The target was a DUF1659 domain-containing protein from Clostridium, or possibly one domain of it: MIIDNLKSLSLTIEIENGVNSKGEKIFKKRTFSGIRLDAPYENIYNVADAISEILETETGEFLLNKTISIEKTLDEE

The starting binder was a 114-residue nanobody (VHH): QVQLVESGGGLVQAGGSLRLSCAASGSIDGFLFIGWYRQAPGKQRELVAAIIGEGTPEYADSVKGRFTLSRDNAKNTVYLQMNSLKPEDTAVYYCNVIDYPEYWGQGTQVTVSS

The predicted pose of the binder on its target:
């Protein structure tokens, strides 16, 4: 059997970074690493929301980046 | 439950320095969020400095270059070093941490005279 294991978690906040020549909003990304693997999504969202208050410009999406290992399980009984 | 107790506030002249401390009753290692907020009379509470996960401190533009957030995990204490203080920095300063539940201190008054 193949299982997965979450190895790392980081939070990315999109930040408005001007407009392009076509008038479309462009975004830059700020990434905060070292998020506890067991952090509830509600807490992560509240942290992202608090950080967006520091930022001078409007924010876009809050994104989670997960690194997951896959491995074959032991077949013991 | 974690209890937070702020200290180090007081009256200081413009251009002066203060160091705020936030002593936690338990370990602060592994907290999702460690931050300092401030609230001036009649104003909304605002975030001034924060550490997220294992990241470096983030600062509001109004304090960037003047304030330094740090922590001492061995003492379960978070610090806010405030330099080049301005009258506009006058507020009650609150320590806030987010782990499983959110925790707040009771606040420490900082008053900067001109």
């Amino acid at each position: 059997m193949i299982i997965d294991n979450l190895k790392s978690l980081s939070l990315t906040i999109e930040i408005e970074n001007g407009v392009n020549s076509k008038g479309e909003k462009i975004f830059k990304k700020r990434t905060f690493s070292g998020i506890r693997l067991d952090a509830p999504y509600e807490n992560i969202y509240n942290v992202a929301d608090a950080i967006s208050e520091i930022l001078e410009t409007e924010t876009g999406e809050f994104l989670l980046n997960k690194t997951i290992s896959i491995e074959k399980t032991l077949d013991e009984e | 439950q974690v209890q937070l107790v702020e200290s180090g506030g007081g009256l200081v002249q413009a251009g002066g320095s203060l160091r705020l401390s936030c002593a936690a009753s338990g370990s602060i290692d592994g907290f999702l969020f460690i931050g300092w907020y401030r609230q001036a009379p009649g104003k909304q509470r605002e975030l001034v400095a924060a550490i997220i996960g294992e990241g470096t401190p983030e600062y509001a533009d109004s304090v960037k270059g003047r304030f330094t957030l740090s922590r001492d995990n061995a003492k379960n204490t978070v610090y806010l070093q405030m330099n080049s203080l301005k009258p506009e920095d006058t507020a009650v300063y609150y320590c806030n941490v987010i782990d499983y539940p959110e925790y707040w201190g009771q606040g420490t008054q900082v008053t900067v005279s001109s």

The site on the target combined a helical, largely hydrophobic surface (Asn43, Ile44, Val47, Ala50, Ile51, Glu53, Ile54), the strand residues Arg30 and Phe32, and the loop residues Ser33 to Arg36, Asp38 to Pro40 and Glu56. Numbering runs sequentially along each chain and follows no antibody scheme. All structures and binding effects here were computed, and only experiments could confirm them.

Each mutant was compared with the baseline, the best design up to that point. The first baseline was the starting nanobody, which could not be placed on the target with confidence.

After Leu32Thr in CDR1, the predicted affinity for the target was about the same. A hydrophobic side chain gave way to a smaller, more polar one, but neither version had a reliable binding mode, so there were no contacts to compare. Leu32 stayed.

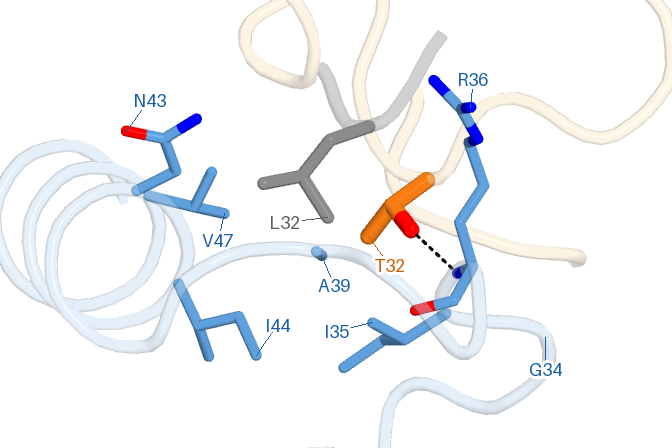
Leu32Thr, with the old side chain in gray, the new one in orange and target residues including Ile35, Ile44 and Val47 in blue. In every panel, a dashed line is a polar contact in that particular model; the text follows the consensus of the predictions, so the two can differ.

Gly30Ser/Thr56Glu, in CDR1 and CDR2 respectively, seemed roughly neutral for predicted binding. Adding a hydroxyl to one loop and a negative charge to the other left the nanobody's placement unresolved, and neither mutation was kept.

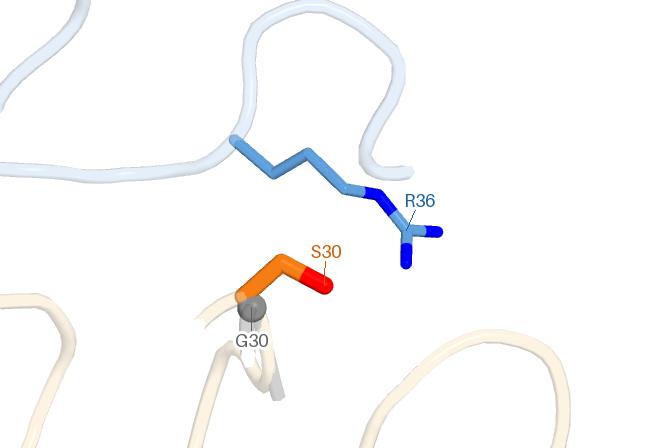
Gly30Ser beside target Arg36.

Tyr100Arg in CDR3 was predicted to improve binding. The nanobody now took a defined position, with the backbone of Arg100 hydrogen-bonded to target Asn43. A backbone bond does not by itself explain a preference for arginine, though a flexible, positive side chain may have suited the surroundings of target Asp38 better than an aromatic ring. This mutant became the baseline.

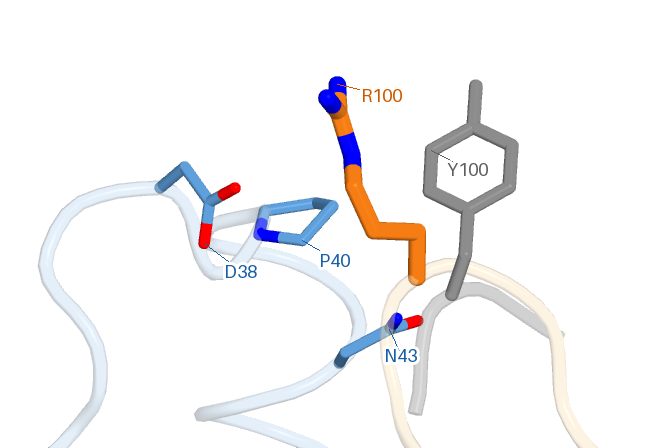
Tyr100Arg with target Asp38, Pro40 and Asn43.

Next came Ile98Gln/Arg100His in CDR3, which gave a looser predicted binder than the baseline. Ile98 had rested against target Asn43 while Arg100 hydrogen-bonded to it, and the mutant no longer settled into a credible complex. Either the added polarity at 98 or the shorter, mostly uncharged histidine at 100 could have been responsible. Both were discarded.

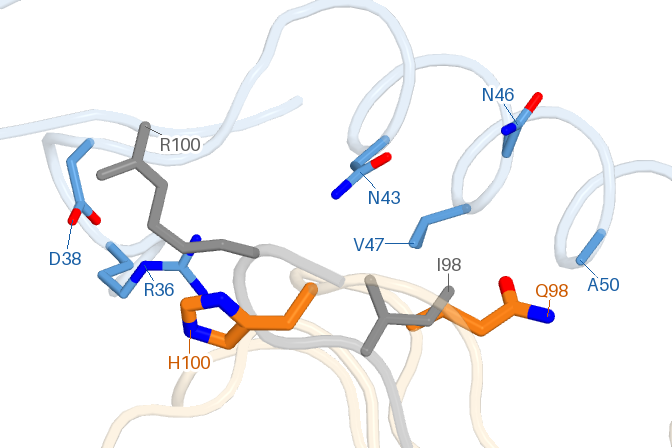
Ile98Gln/Arg100His with target residues including Asp38, Asn43 and Val47.

Swapped into the baseline, Ile52Val in CDR2 boosted modelled binding. Valine lay against target Phe32, Val47 and Ile51, just as isoleucine had, so the contacts did not explain the gain. A side chain one carbon smaller, still branched and nonpolar, may simply have fitted this hydrophobic patch more comfortably. Val52 was carried forward.

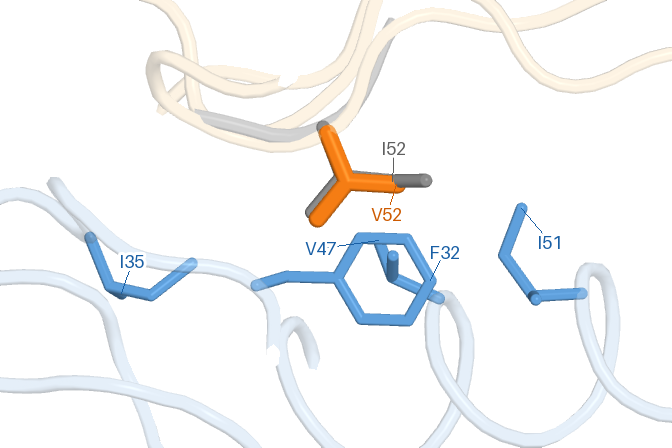
Ile52Val with target Phe32, Ile35, Val47 and Ile51.

Under Val52Asp, the predicted interface became far weaker. Aspartate still touched target Phe32 but left Val47 and Ile51, instead contacting Ser33 and hydrogen-bonding to its backbone. Binder Glu54 lost its own backbone bond to Ser33, while binder Leu32 and Ile98 parted from target Ile44 and Asn43, respectively. New contacts, such as binder Phe33 against target Phe32, did not compensate. The likely cause was the cost of putting a carboxylate against a nonpolar patch, and Val52 stayed.

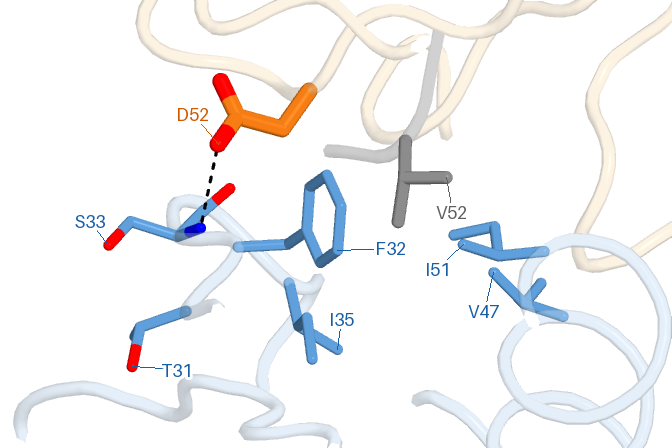
Val52Asp with target residues including Phe32, Ser33, Val47 and Ile51.

After Asp99Leu/Pro101Gly in CDR3, the computed affinity was higher. Asp99 had formed a salt bridge with target Arg36 and a backbone hydrogen bond to Asn43, whereas Leu99 only grazed Arg36. Neither residue at 101 made lasting contact with the target. The gains appeared in CDR1, where the Gly30 backbone hydrogen-bonded to target Arg36, Leu32 met the same arginine, and Phe33 reached target Ile51. Releasing Arg36 from the salt bridge or freeing CDR3 from a rigid proline may have let CDR1 settle closer, but neither mutation was tested alone. Both entered the baseline.

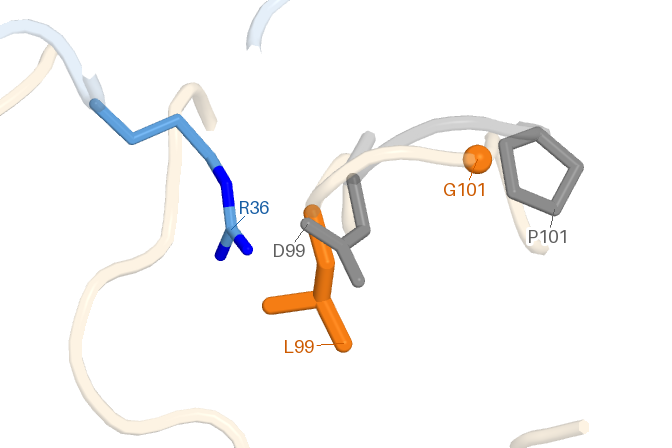
Asp99Leu/Pro101Gly with target Arg36.

Phe33Asp in CDR1 appeared to hurt predicted binding severely. The phenyl ring had covered target Val47 and Ile51, and with aspartate in its place no dependable binding mode remained. As at binder position 52, a small charged group was probably a poor partner for this hydrophobic helix face. The baseline kept Phe33.

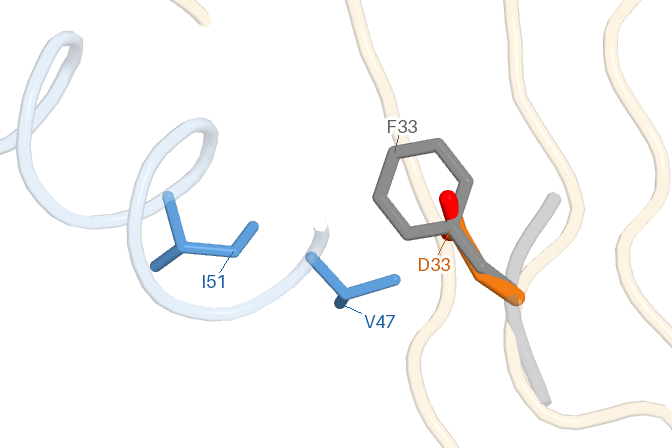
Phe33Asp with target Val47 and Ile51.

Glu54His in CDR2 made little difference to expected binding. Histidine preserved the backbone-to-backbone hydrogen bond with target Ser33 and the contact with Gly34, and added packing against Ser33. Elsewhere, binder Arg100 picked up target Pro40 while binder Phe33 lost Ile51. A bond between main chains needs no particular side chain, which may explain the tolerance. Glu54 was retained.

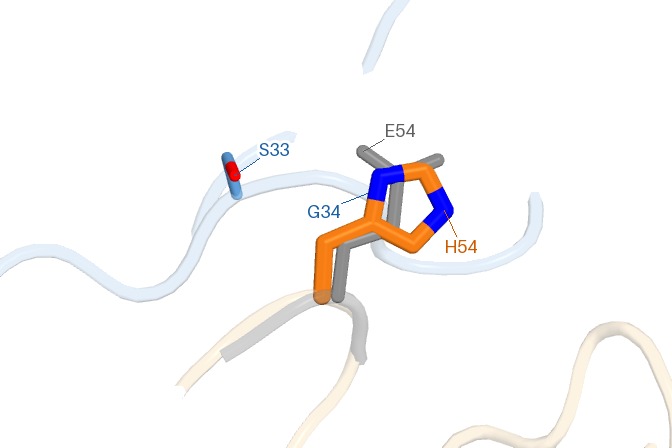
Glu54His with target Ser33 and Gly34.

The next mutant, Phe33Trp/Leu99Lys in CDR1 and CDR3, was modelled as a far looser binder than the baseline. Tryptophan kept target Val47 and Ile51 and extended to Ala50, and binder Glu58 also came against Ile51. Lys99 lay along target Arg36, bringing positive charges close together. Repulsion was a plausible contributor, although this mutant alone could not separate it from the effect of the larger ring. Neither mutation was adopted.

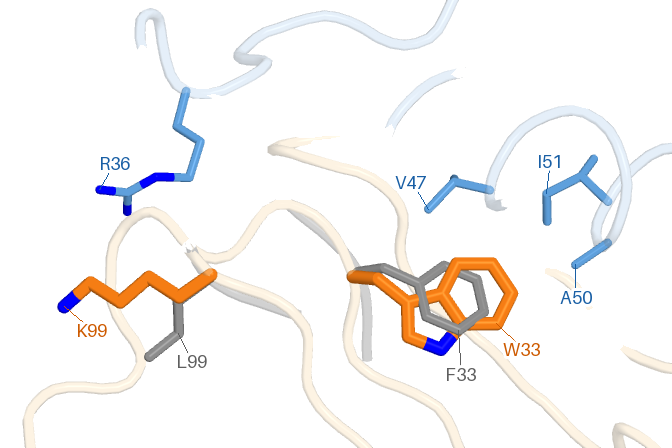
Phe33Trp/Leu99Lys with target Arg36, Val47, Ala50 and Ile51.

Introduced into the baseline on its own, Phe33Trp impaired predicted binding. The ring again added target Ala50, and binder Glu58 again met Ile51, so wider contact did not mean a better fit. The indole may have been too bulky to sit well on the helix. The loss was smaller than in the double mutant, which suggested that Lys99 had carried a penalty of its own. Phe33 stayed.

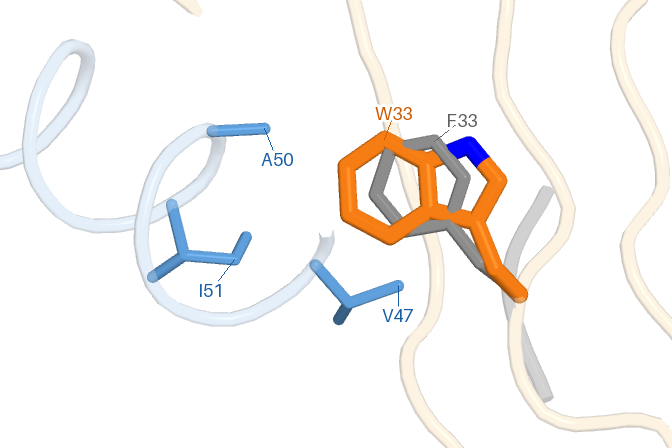
Phe33Trp with target Val47, Ala50 and Ile51.

With Glu54Gln, the modelled interface became neither appreciably stronger nor weaker. Glutamine removed the charge but kept the main-chain bond with target Ser33 and the packing against Gly34. Together with the histidine mutant, this suggested that the position worked mainly through its backbone. The baseline was unchanged.

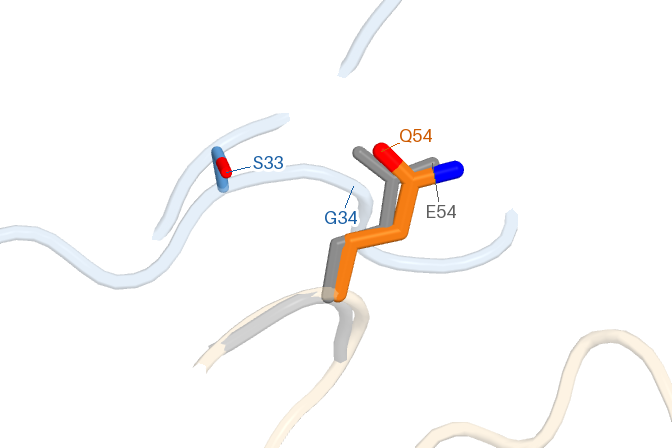
Glu54Gln with target Ser33 and Gly34.

After Leu99Asp/Arg100Asn in CDR3, the predicted affinity was lower. Both new residues made backbone hydrogen bonds to target Asn43, but the restored aspartate did not recover its salt bridge with Arg36. Asn100 lacked the contact that arginine had been making with target Asp38, and binder Gly30 lost its bond to Arg36. Adding a negative charge and removing a positive one near Asp38 may have been unfavorable, though the share of each mutation was unknown. Leu99 and Arg100 remained.

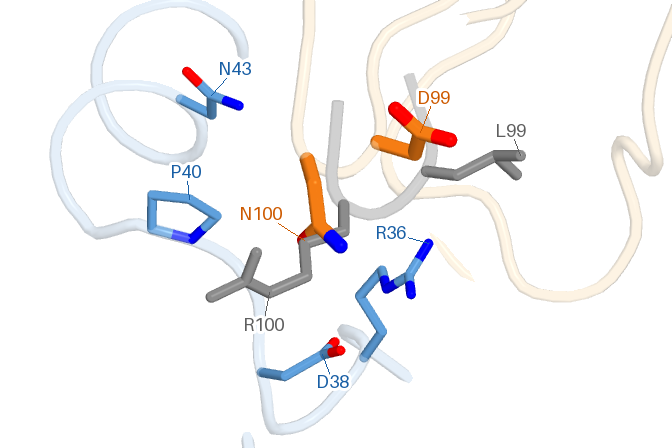
Leu99Asp/Arg100Asn with target Arg36, Asp38, Pro40 and Asn43.

Ile98Pro in CDR3 seemed very damaging to computed binding. Isoleucine had leaned on target Asn43, whereas the proline mutant could not be positioned reliably. Proline restricts the backbone and removes its amide hydrogen, so it may have distorted the base of the loop. It was not kept.

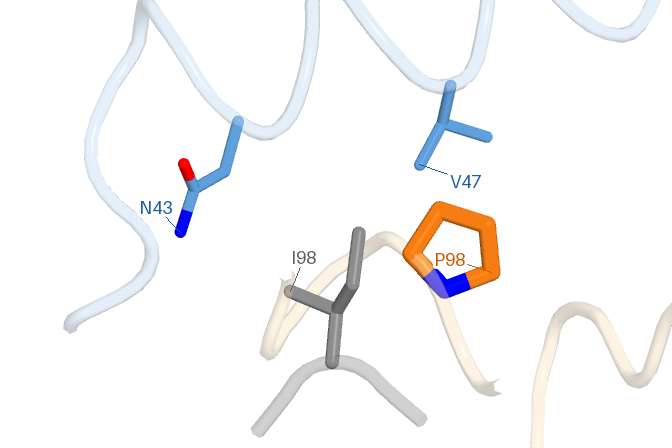
Ile98Pro with target Asn43 and Val47.

Glu58Asp in CDR2 was predicted to leave binding about the same. The shorter acid held the salt bridge with target Arg30 but no longer reached Phe32. Binder Phe33 also lost target Ile51, and binder Asp61 stopped packing against target Glu56. The charge pair may have mattered more than side-chain length, but no mutant removed that charge to test it. Glu58 stayed.

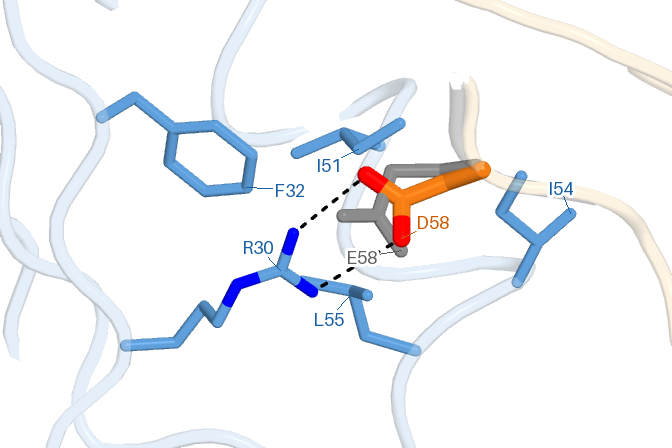
Glu58Asp with target residues including Arg30, Phe32 and Ile51.

Tyr59Phe, at the end of CDR2, gave a binder predicted to be about as tight as the baseline. Either ring only brushed target Ile54, so the hydroxyl appeared to contribute little at this edge of the interface. Tyr59 was retained.

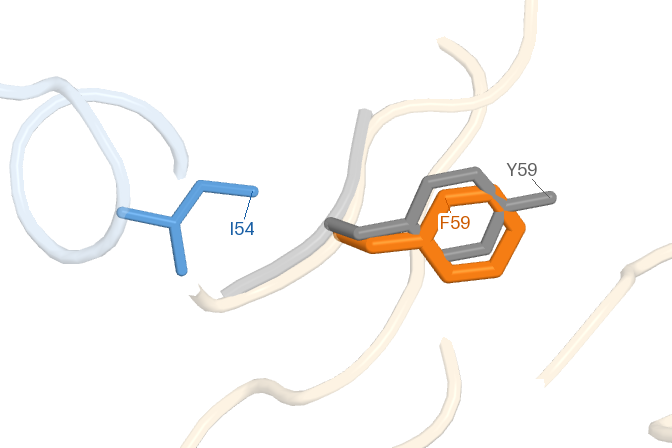
Tyr59Phe beside target Ile54.

Placed in the baseline, Ile98Val did not noticeably alter modelled binding. Valine still rested on target Asn43, while target Ile51 exchanged its contact with binder Phe33 for one with binder Glu58. Unlike proline or glutamine, valine shares isoleucine's branched, nonpolar character, which was probably enough here. The baseline kept Ile98.

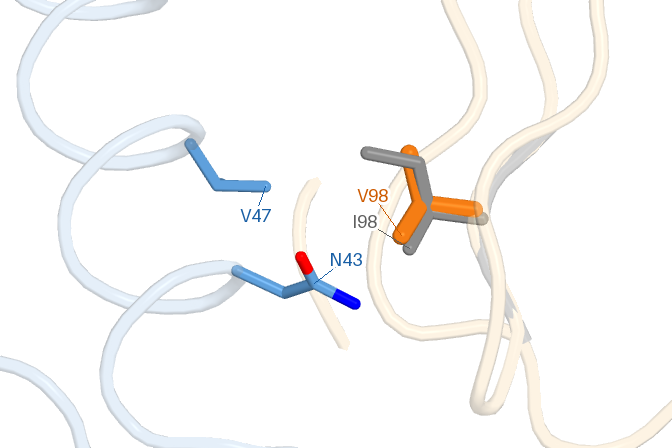
Ile98Val with target Asn43 and Val47.

The best design overall carried Ile52Val/Asp99Leu/Tyr100Arg/Pro101Gly. It was predicted to bind far better than the starting nanobody, with moderate confidence in the modelled interface. Its sequence was: QVQLVESGGGLVQAGGSLRLSCAASGSIDGFLFIGWYRQAPGKQRELVAAIVGEGTPEYADSVKGRFTLSRDNAKNTVYLQMNSLKPEDTAVYYCNVILRGEYWGQGTQVTVSS

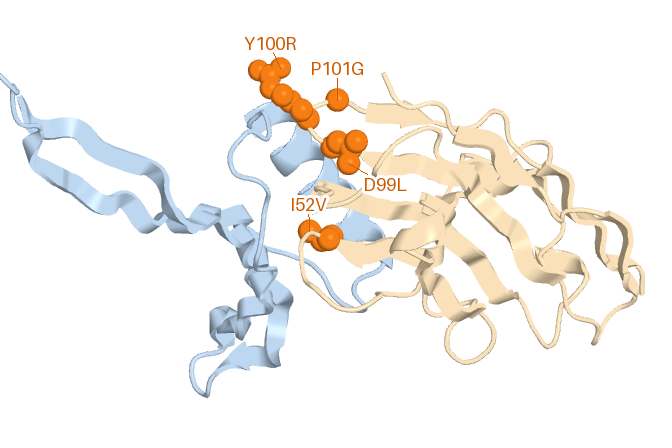
The whole final complex, with the target in pale blue, the binder in pale orange and the side chains changed by Ile52Val/Asp99Leu/Tyr100Arg/Pro101Gly as orange spheres.

The predictions favored nonpolar side chains of well-matched size over target Phe32, Val47 and Ile51: phenylalanine rather than tryptophan at binder position 33, and valine rather than isoleucine at 52. Binder Leu32 extended this core across target Ile35, Arg36, Asn43, Ile44 and Val47. It was mutated only before a binding mode emerged, so its tolerance in the final interface remained unknown. The framework residues Leu47 and Ala60, also untested there, covered target Ile54.

In CDR3, the predictions favored isoleucine or valine at 98 against target Asn43, and arginine at 100 beside target Asp38. Leu99 and Gly101 were favored as a pair, with target Arg36 then bonding to the backbone of binder Gly30. The rim was more forgiving. Binder position 54 kept its backbone bond to target Ser33 as glutamate, glutamine or histidine, either acid at 58 paired with target Arg30, and either tyrosine or phenylalanine served at 59. Target Glu56 formed a salt bridge with binder Lys64 but also lay near the like charge of binder Asp61, and neither position was varied.

What the predictions disfavored most was aspartate at binder position 33 or 52 and proline at 98. Extra bulk at 33 and, by inference, a positive charge at 99 beside target Arg36 were also best avoided.